# Tuning a helical minibinder against a DUF6968 protein

The starting design was a 76-residue minibinder that laid its first helix across the target, a DUF6968 domain-containing protein from Pseudomonadota. All the structures and binding effects described here came from computation, not experiment.

Target sequence: MIETPFVDRRFELDGGELIVRFFAPSKAPGGEFQCPYVIGWPEREVRRYACGEDGLQALMLAMRTVHSDLVESDAYKAGRLTWCDQADLDLPPTWGVGPLYDRPPQP

Starting binder: SLRRPRVRGYEILNILMEKGEEDEGYREIAEAAKDFIRKTDDAEKLKEYLEVAAEFLGDPEPDPEEFIKILKKLSE

The two are predicted to dock like this:
Amino acid sequence: MIETPFVDRRFELDGGELIVRFFAPSKAPGGEFQCPYVIGWPEREVRRYACGEDGLQALMLAMRTVHSDLVESDAYKAGRLTWCDQADLDLPPTWGVGPLYDRPPQP
Amino acid sequence: SLRRPRVRGYEILNILMEKGEEDEGYREIAEAAKDFIRKTDDAEKLKEYLEVAAEFLGDPEPDPEEFIKILKKLSE
């Protein structure tokens, strides 16, 4: 059985690629929605999920968390990680509450 | 709106879950926070959760049992 992502994105990394995969959000037994995702770093694969009020929020928060992880990486800071040969990774903003989310979304 | 505090709660929950991959204390807090957020419709309690969680995230020596007790009390 082959695990198929809902959507993915290929980034340029060190002359190769970094693939990030998002899987379809689903409602967990506890009632929250969960969006699994995988960051395919060459040295290690990161498998996590984000939680949300609905599937759309779970997906959006998964993308925001991925965005934060990528821009905080040594590869990104060194200019070795790009999308379409640009530093702008075209992912949702990393704002929120706390260090990663220090501003709430505005209407 | 009452729904905005819960949405904000999930944002900080995901930070706690990420830190919980490397720290058992954060993992325990994340599980308690998930349960709290799922069950709570009180905007003031959710706001207090956000404040407690922000203090916990900034604490160099966090006490998971104390923060879990605070979250449980907010659930009452």

Along helix 1, binder R6 paired with target E53, Y10 lay against target E32 and C51 through E53, and E11 paired with target R64. Farther on, binder M17, E18 and E21 met the strand carrying target R48 and Y49. Helix 2 added contacts through K34 and R38. Each round mutated the incumbent, the best binder up to that point.

## 1. R4A, E11M and M17V

Binder R4 had no steady contact, E11 touched target L61 and paired with R64, and M17 rested on target Y49 and C51. What these mutations did, basically, was reduce predicted binding, and the starting design stayed.

No reliable pose emerged. Losing the salt bridge or shortening residue 17 may have hurt, but the three changes could not be separated.

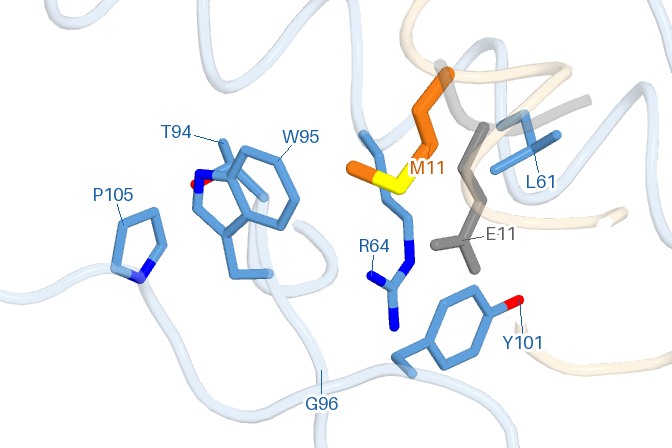
E11M, with the old side chain gray, the new one orange, and target residues including L61 and R64 blue. Throughout, dashed lines are the polar contacts of just the one model drawn; the text goes by what most predictions agree on, which may be fewer bonds.

## 2. E21Q and K34L

Binder E21 lay against target R48, and K34, on helix 2, hydrogen-bonded to target Y49. The verdict on the pair was improved predicted binding, and both were kept.

Q21 stayed against R48 and added a hydrogen bond, while L34 settled on target E32. Binder E11 also moved its packing from target L61 to R64. A neutral amide can evidently serve beside an arginine, though either mutation could have supplied the gain.

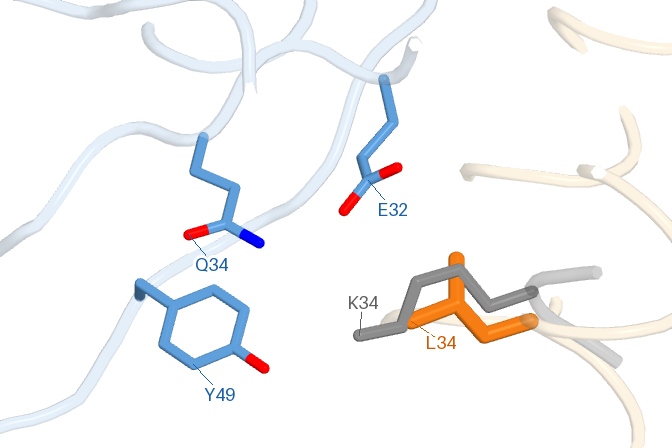
K34L with target E32, Q34 and Y49.

## 3. R38T

Binder R38 touched target G30 and by now formed a salt bridge with E32. When threonine went in, predicted affinity rose, making this the incumbent.

T38 packed against target E32, the pose shifted, and binder E11 stopped packing against target R64. The contacts did not explain why giving up a salt bridge helped.

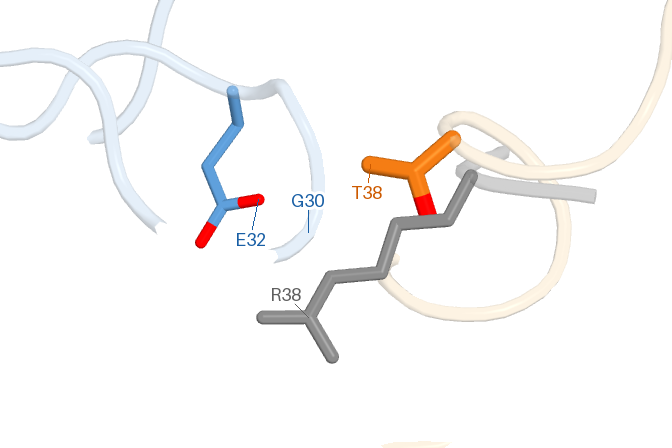
R38T with target G30 and E32.

## 4. V7A, T38K and L50V

Binder V7 touched target E53 and made a backbone hydrogen bond to Q57. T38 sat on target E32, and binder L50, in helix 3, had no consistent partner. What the trio did was leave predicted binding about where it was, so none was kept.

A7 preserved both of valine's interactions, K38 reached target G30, and V50 stayed clear. Binder R3 gained a salt bridge to target D54 and I12 met target L100, while Q21 lost its hydrogen bond. Gains and losses may have cancelled.

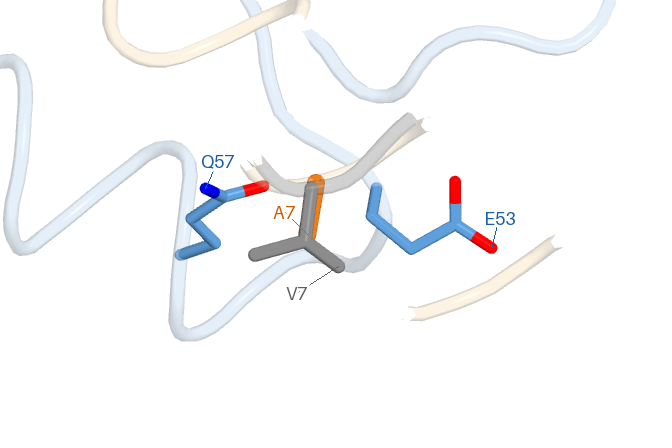
V7A with target E53 and Q57.

## 5. I12A and M17I

Binder I12 leaned on target Y101, and M17 on target Y49 and C51. The verdict was sharply reduced predicted binding, and the incumbent stood.

The complex could not be placed with confidence. As in round 1, a beta-branched residue had replaced M17, perhaps fitting the strand less well than flexible methionine. Stripping most of the side chain from position 12 was an equally plausible cause.

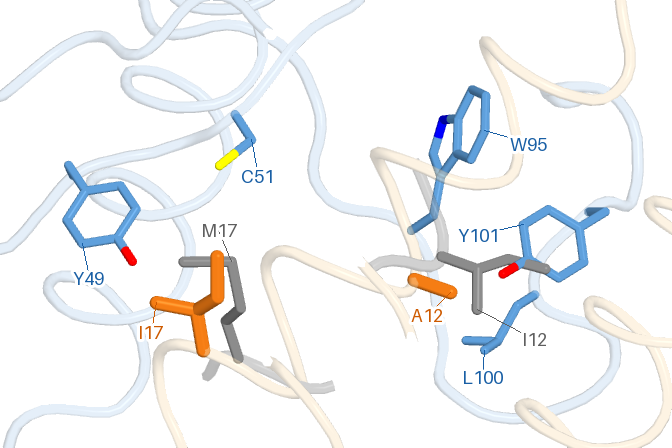
M17I and I12A with target Y49, C51, L100 and Y101.

## 6. V7A, T38R and A54V

Binder V7 still contacted target E53 and Q57, T38 lay on target E32, and A54, in helix 3, grazed target R103. With these three mutations in, predicted affinity rose, and all were carried forward.

A7 kept valine's contacts, and V54 brushed target P104 and P105. The restored R38 regained target G30 and the E32 salt bridge. Binder R3 now packed on target E53 and gained a bridge to D54, although M17 left target C51. Better charge pairing probably contributed. Given round 3, the value of arginine at 38 seemed to depend on its surroundings.

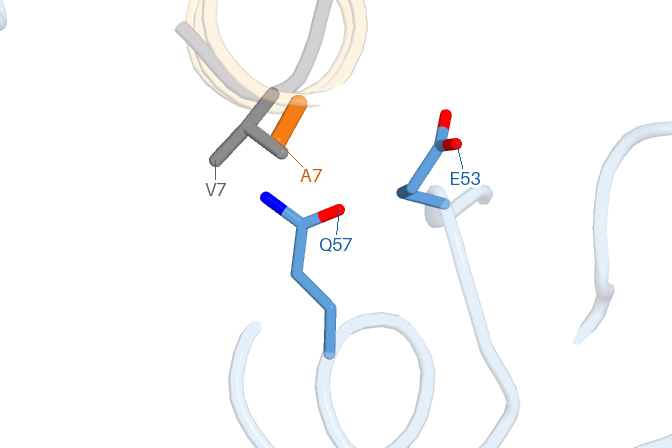
V7A with target E53 and Q57.

## 7. R3Y

Binder R3 lay against target E53 and formed salt bridges with both E53 and D54. What R3Y did was cut predicted binding severely, and it was dropped.

The pose moved, Y3 landed on target P105, and binder E18 came near the like charge of target E72. This single change suggested that arginine anchored the helix to the acidic loop, a job a neutral ring could not take over.

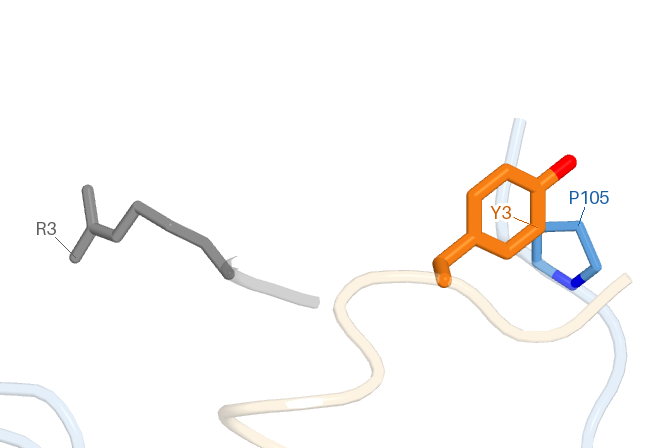
R3Y with target P105, the old binder laid onto the new pose.

## 8. R3I and R6T

Binder R3 and R6 both paired with target E53, and R3 also with D54. The verdict was a large fall in predicted binding, so neither mutation survived.

I3 had no lasting contact and T6 only skimmed E53. In the shifted pose, binder A7 lost E53, while E11 found target Y101 and M17 regained C51. That apparently did little to offset removing both positive charges from the acidic loop.

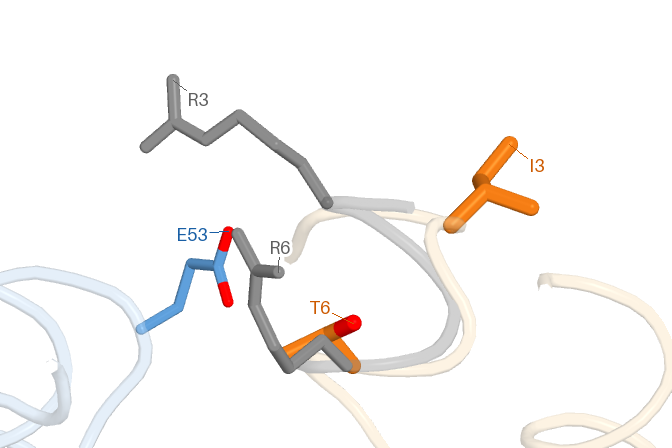
R3I and R6T with target E53, the old binder laid onto the new pose.

## 9. E18H and I29V

Binder E18 paired with target R48 and touched T65, but sat close to the negative D69. I29, in helix 2, made no regular contact. When both were replaced, predicted affinity rose, giving a new incumbent.

H18 nestled against target S68, D69 and W95, and hydrogen-bonded to D69 and E72. V29 remained off the interface. Trading charge repulsion for a ring that can donate hydrogen bonds was the likelier explanation, though E18H was never tried alone.

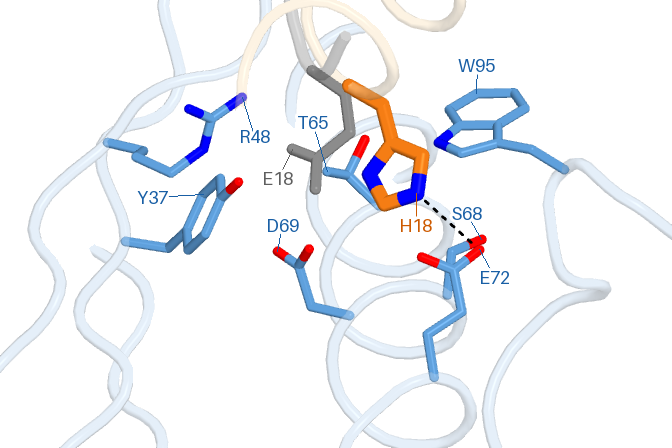
E18H with target R48, S68, D69, E72 and W95.

## 10. R3K, Y10Q and E11V

Binder R3 held target E53 and D54, Y10 covered target E32, C51, G52 and E53, and E11 touched target L61 and L100. What this set did was weaken predicted binding greatly, and it was discarded.

K3 kept the charge but no stable contact. Q10 hydrogen-bonded to target E53 and still touched C51 and G52, but lost E32. V11 met target L61 and Y101. The pose shifted, and binder H18 came off target W95. Losing arginine's forked head group or tyrosine's broad face could each have been costly.

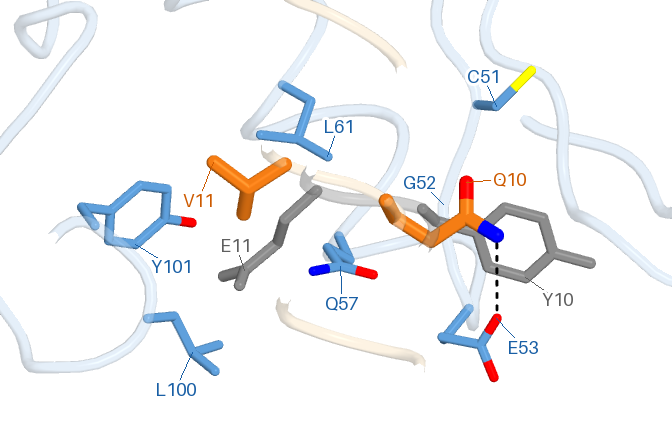
Y10Q and E11V with target C51, G52, E53, L61 and Y101.

## 11. R8H and L50M

Binder R8 grazed target P105 and Q106, and binder L50 rested on target P107, at the end of the target's chain. The verdict was reduced predicted binding, leaving the incumbent in place.

Neither new side chain held a contact. Binder M17 regained target C51, but R3 lost its bridge to target E53. That indirect loss may have mattered as much as letting go of the tail.

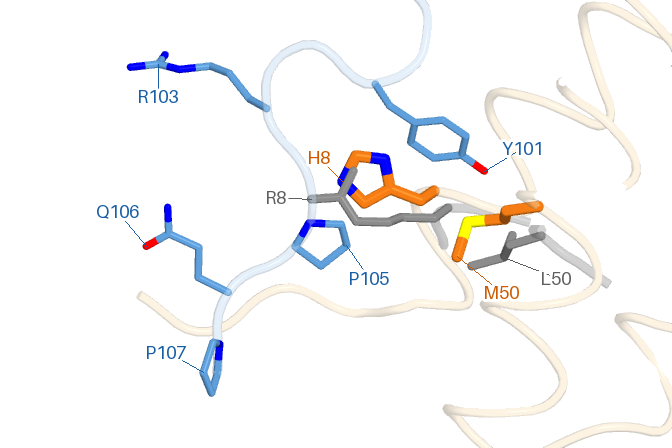
R8H and L50M with target P105, Q106 and P107.

## 12. I12S

Binder I12 made only glancing contact with target P105. With serine there, predicted affinity fell, and isoleucine stayed.

S12 brushed target L100, while binder E11 lost target L61 and H18 lost target S68. Since the direct contact had been so light, a bulky nonpolar residue here probably helped by supporting the helix and positioning its neighbors.

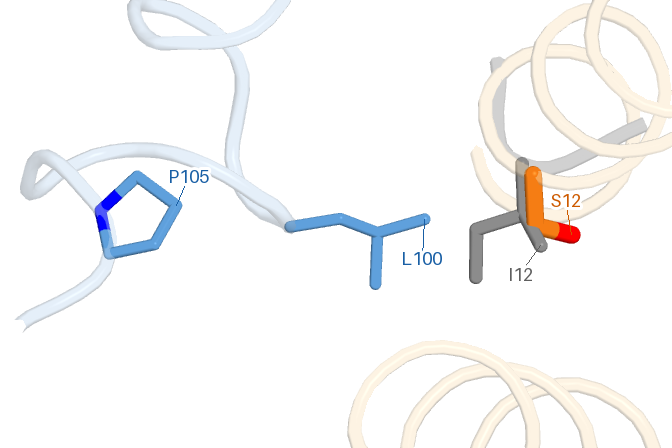
I12S with target L100 and P105.

## 13. R38A and E51P

Binder R38 touched target G30 and paired with E32, and binder E51, in helix 3, lay on target P107. What the pair did was lower predicted binding steeply, and both were rejected.

A38 scarcely reached its old partners, and P51 had no steady one. Binder H18 lost target S68, while M17 picked up C51. Threonine had already worked at 38, so I would hesitate to blame the salt bridge alone. Proline lacks a backbone NH and may have disrupted helix 3.

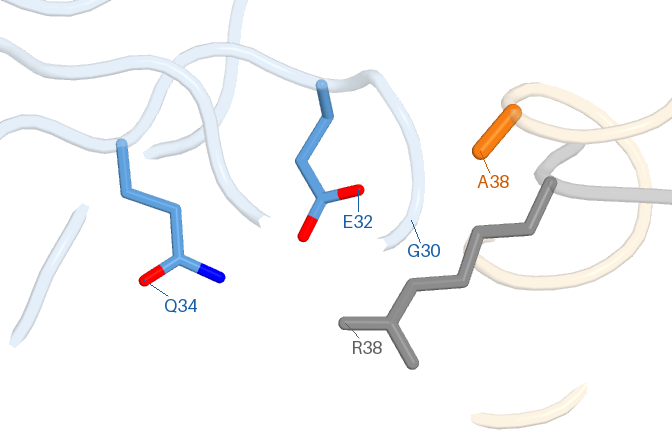
R38A with target G30, E32 and Q34.

## 14. E11K and I12D

Binder E11 sat against target L61 and L100, and I12 lightly touched target P105. The verdict was weaker predicted binding, so the incumbent held.

K11 made only faint contacts with target L61, R64, Y101 and D102. D12 had none that persisted, and binder H18 lost target W95. Lysine may have been unwelcome beside R64, while aspartate, like serine, took away nonpolar bulk at 12.

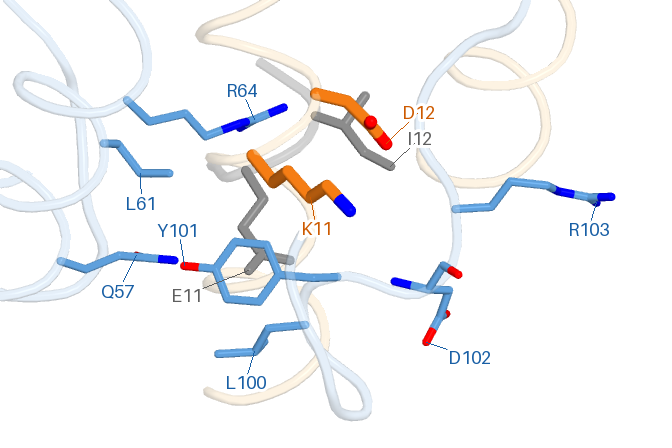
E11K and I12D with target L61, R64, L100, Y101 and D102.

## 15. I12M and N14G

Binder I12 skimmed target P105. N14 packed against target A50 and L61 and hydrogen-bonded to the backbone of C51. When these two mutations went in, predicted affinity rose, and both were adopted.

M12 just reached target L100, and G14 just reached T65 and W95. These sparse contacts did not account for the gain, particularly with a hydrogen bond gone. Methionine preserved nonpolar bulk, and glycine perhaps let the helix sit closer.

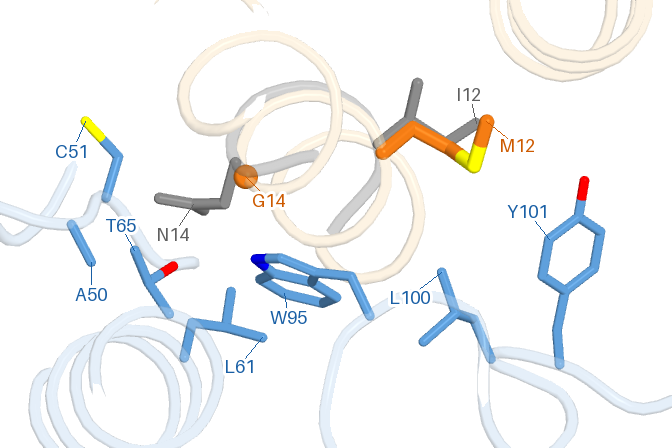
N14G and I12M with target A50, C51, L61, T65, W95 and L100.

## 16. I15V

Binder I15 lay against target W95 and L100. What I15V did was leave predicted binding essentially unchanged, and it was not taken up.

V15 kept W95 but no longer reached L100, suggesting that the tryptophan contact was enough for this position.

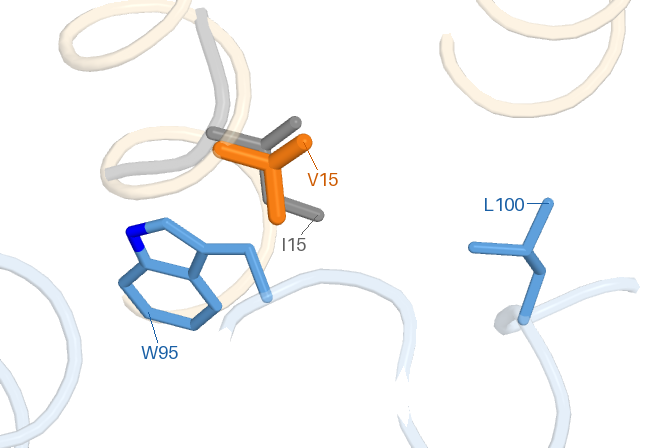
I15V with target W95 and L100.

## 17. R6K

Binder R6 packed against target E53 and formed a salt bridge with it. The verdict on R6K was reduced predicted binding, and arginine remained.

K6 made only marginal contact with E53, without the bridge. Since the charge was unchanged, arginine's reach and its ability to offer a carboxylate two hydrogen bonds probably made the difference.

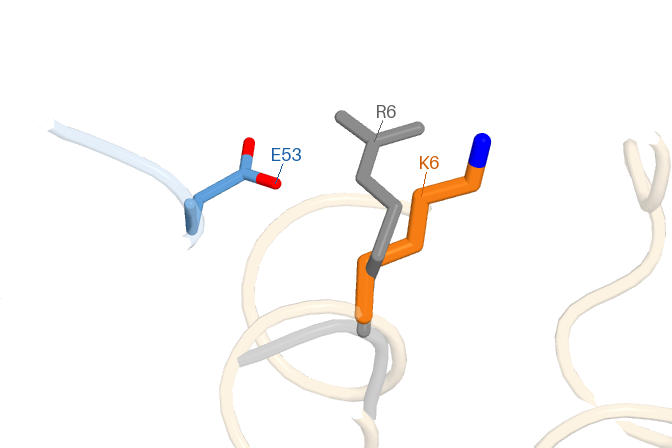
R6K with target E53.

## 18. R6E and E51F

Binder R6 again started out paired with target E53, while binder E51 now had no steady partner. With both mutated, predicted affinity fell heavily, and neither was kept.

E6 still lay against E53, acid against acid, and F51 grazed target P105. Binder R3 and A7 stopped packing on E53, and I15 lost target L100. Charge reversal was the likely cause, in keeping with the other changes at 6, though E51F may have contributed.

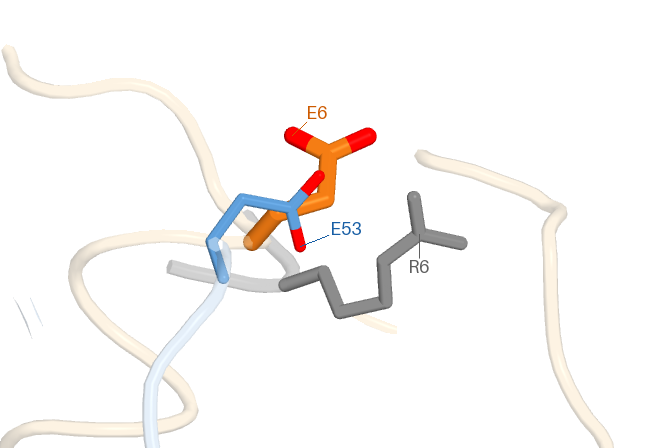
R6E with target E53.

## The best design

The round 15 design finished best, with a confidently modelled interface and far better predicted binding than the start. It carried V7A, I12M, N14G, E18H, E21Q, I29V, K34L and A54V, with position 38 back at arginine.

Final binder: SLRRPRARGYEMLGILMHKGQEDEGYREVAEAALDFIRKTDDAEKLKEYLEVAVEFLGDPEPDPEEFIKILKKLSE

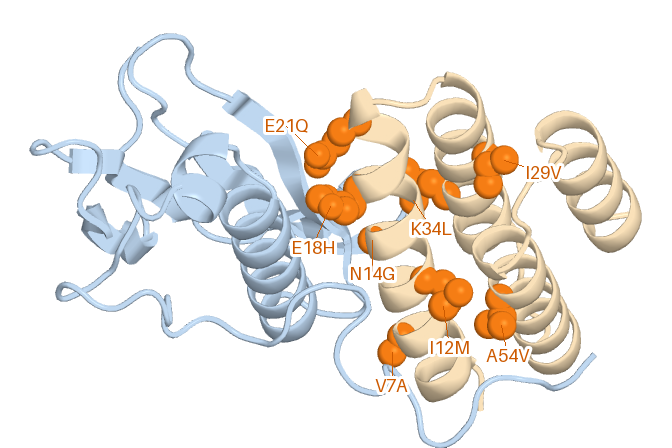
The final complex, with the target pale blue, the binder pale orange, and side chains that differ from the start as orange spheres.

## What this target wants

The predictions most clearly favored arginines at binder positions 3 and 6, facing the target's acidic E53 and D54 loop. Behind them, the best design used A7's backbone to bond to target Q57, Y10 to cover the strand around C51 and G52, and E11 to pair with target R64.

Farther along, the models preferred a large nonpolar residue at binder 12 and accepted isoleucine or valine at 15 against target W95. They retained M17 on target Y49, and favored designs with H18 bonding to target D69 and E72, Q21 bonding to R48, and L34 on E32 and C51. Binder R38 paired with target E32, although threonine had also served. Glycine at 14, like several of these choices, was only tested alongside another mutation.

The predictions argued against replacing R3 or R6, even with lysine, and against small polar residues at 12. Replacing Y10 or E11, beta-branching at 17, and proline in helix 3 also looked best avoided, though each appeared only in combination with other changes.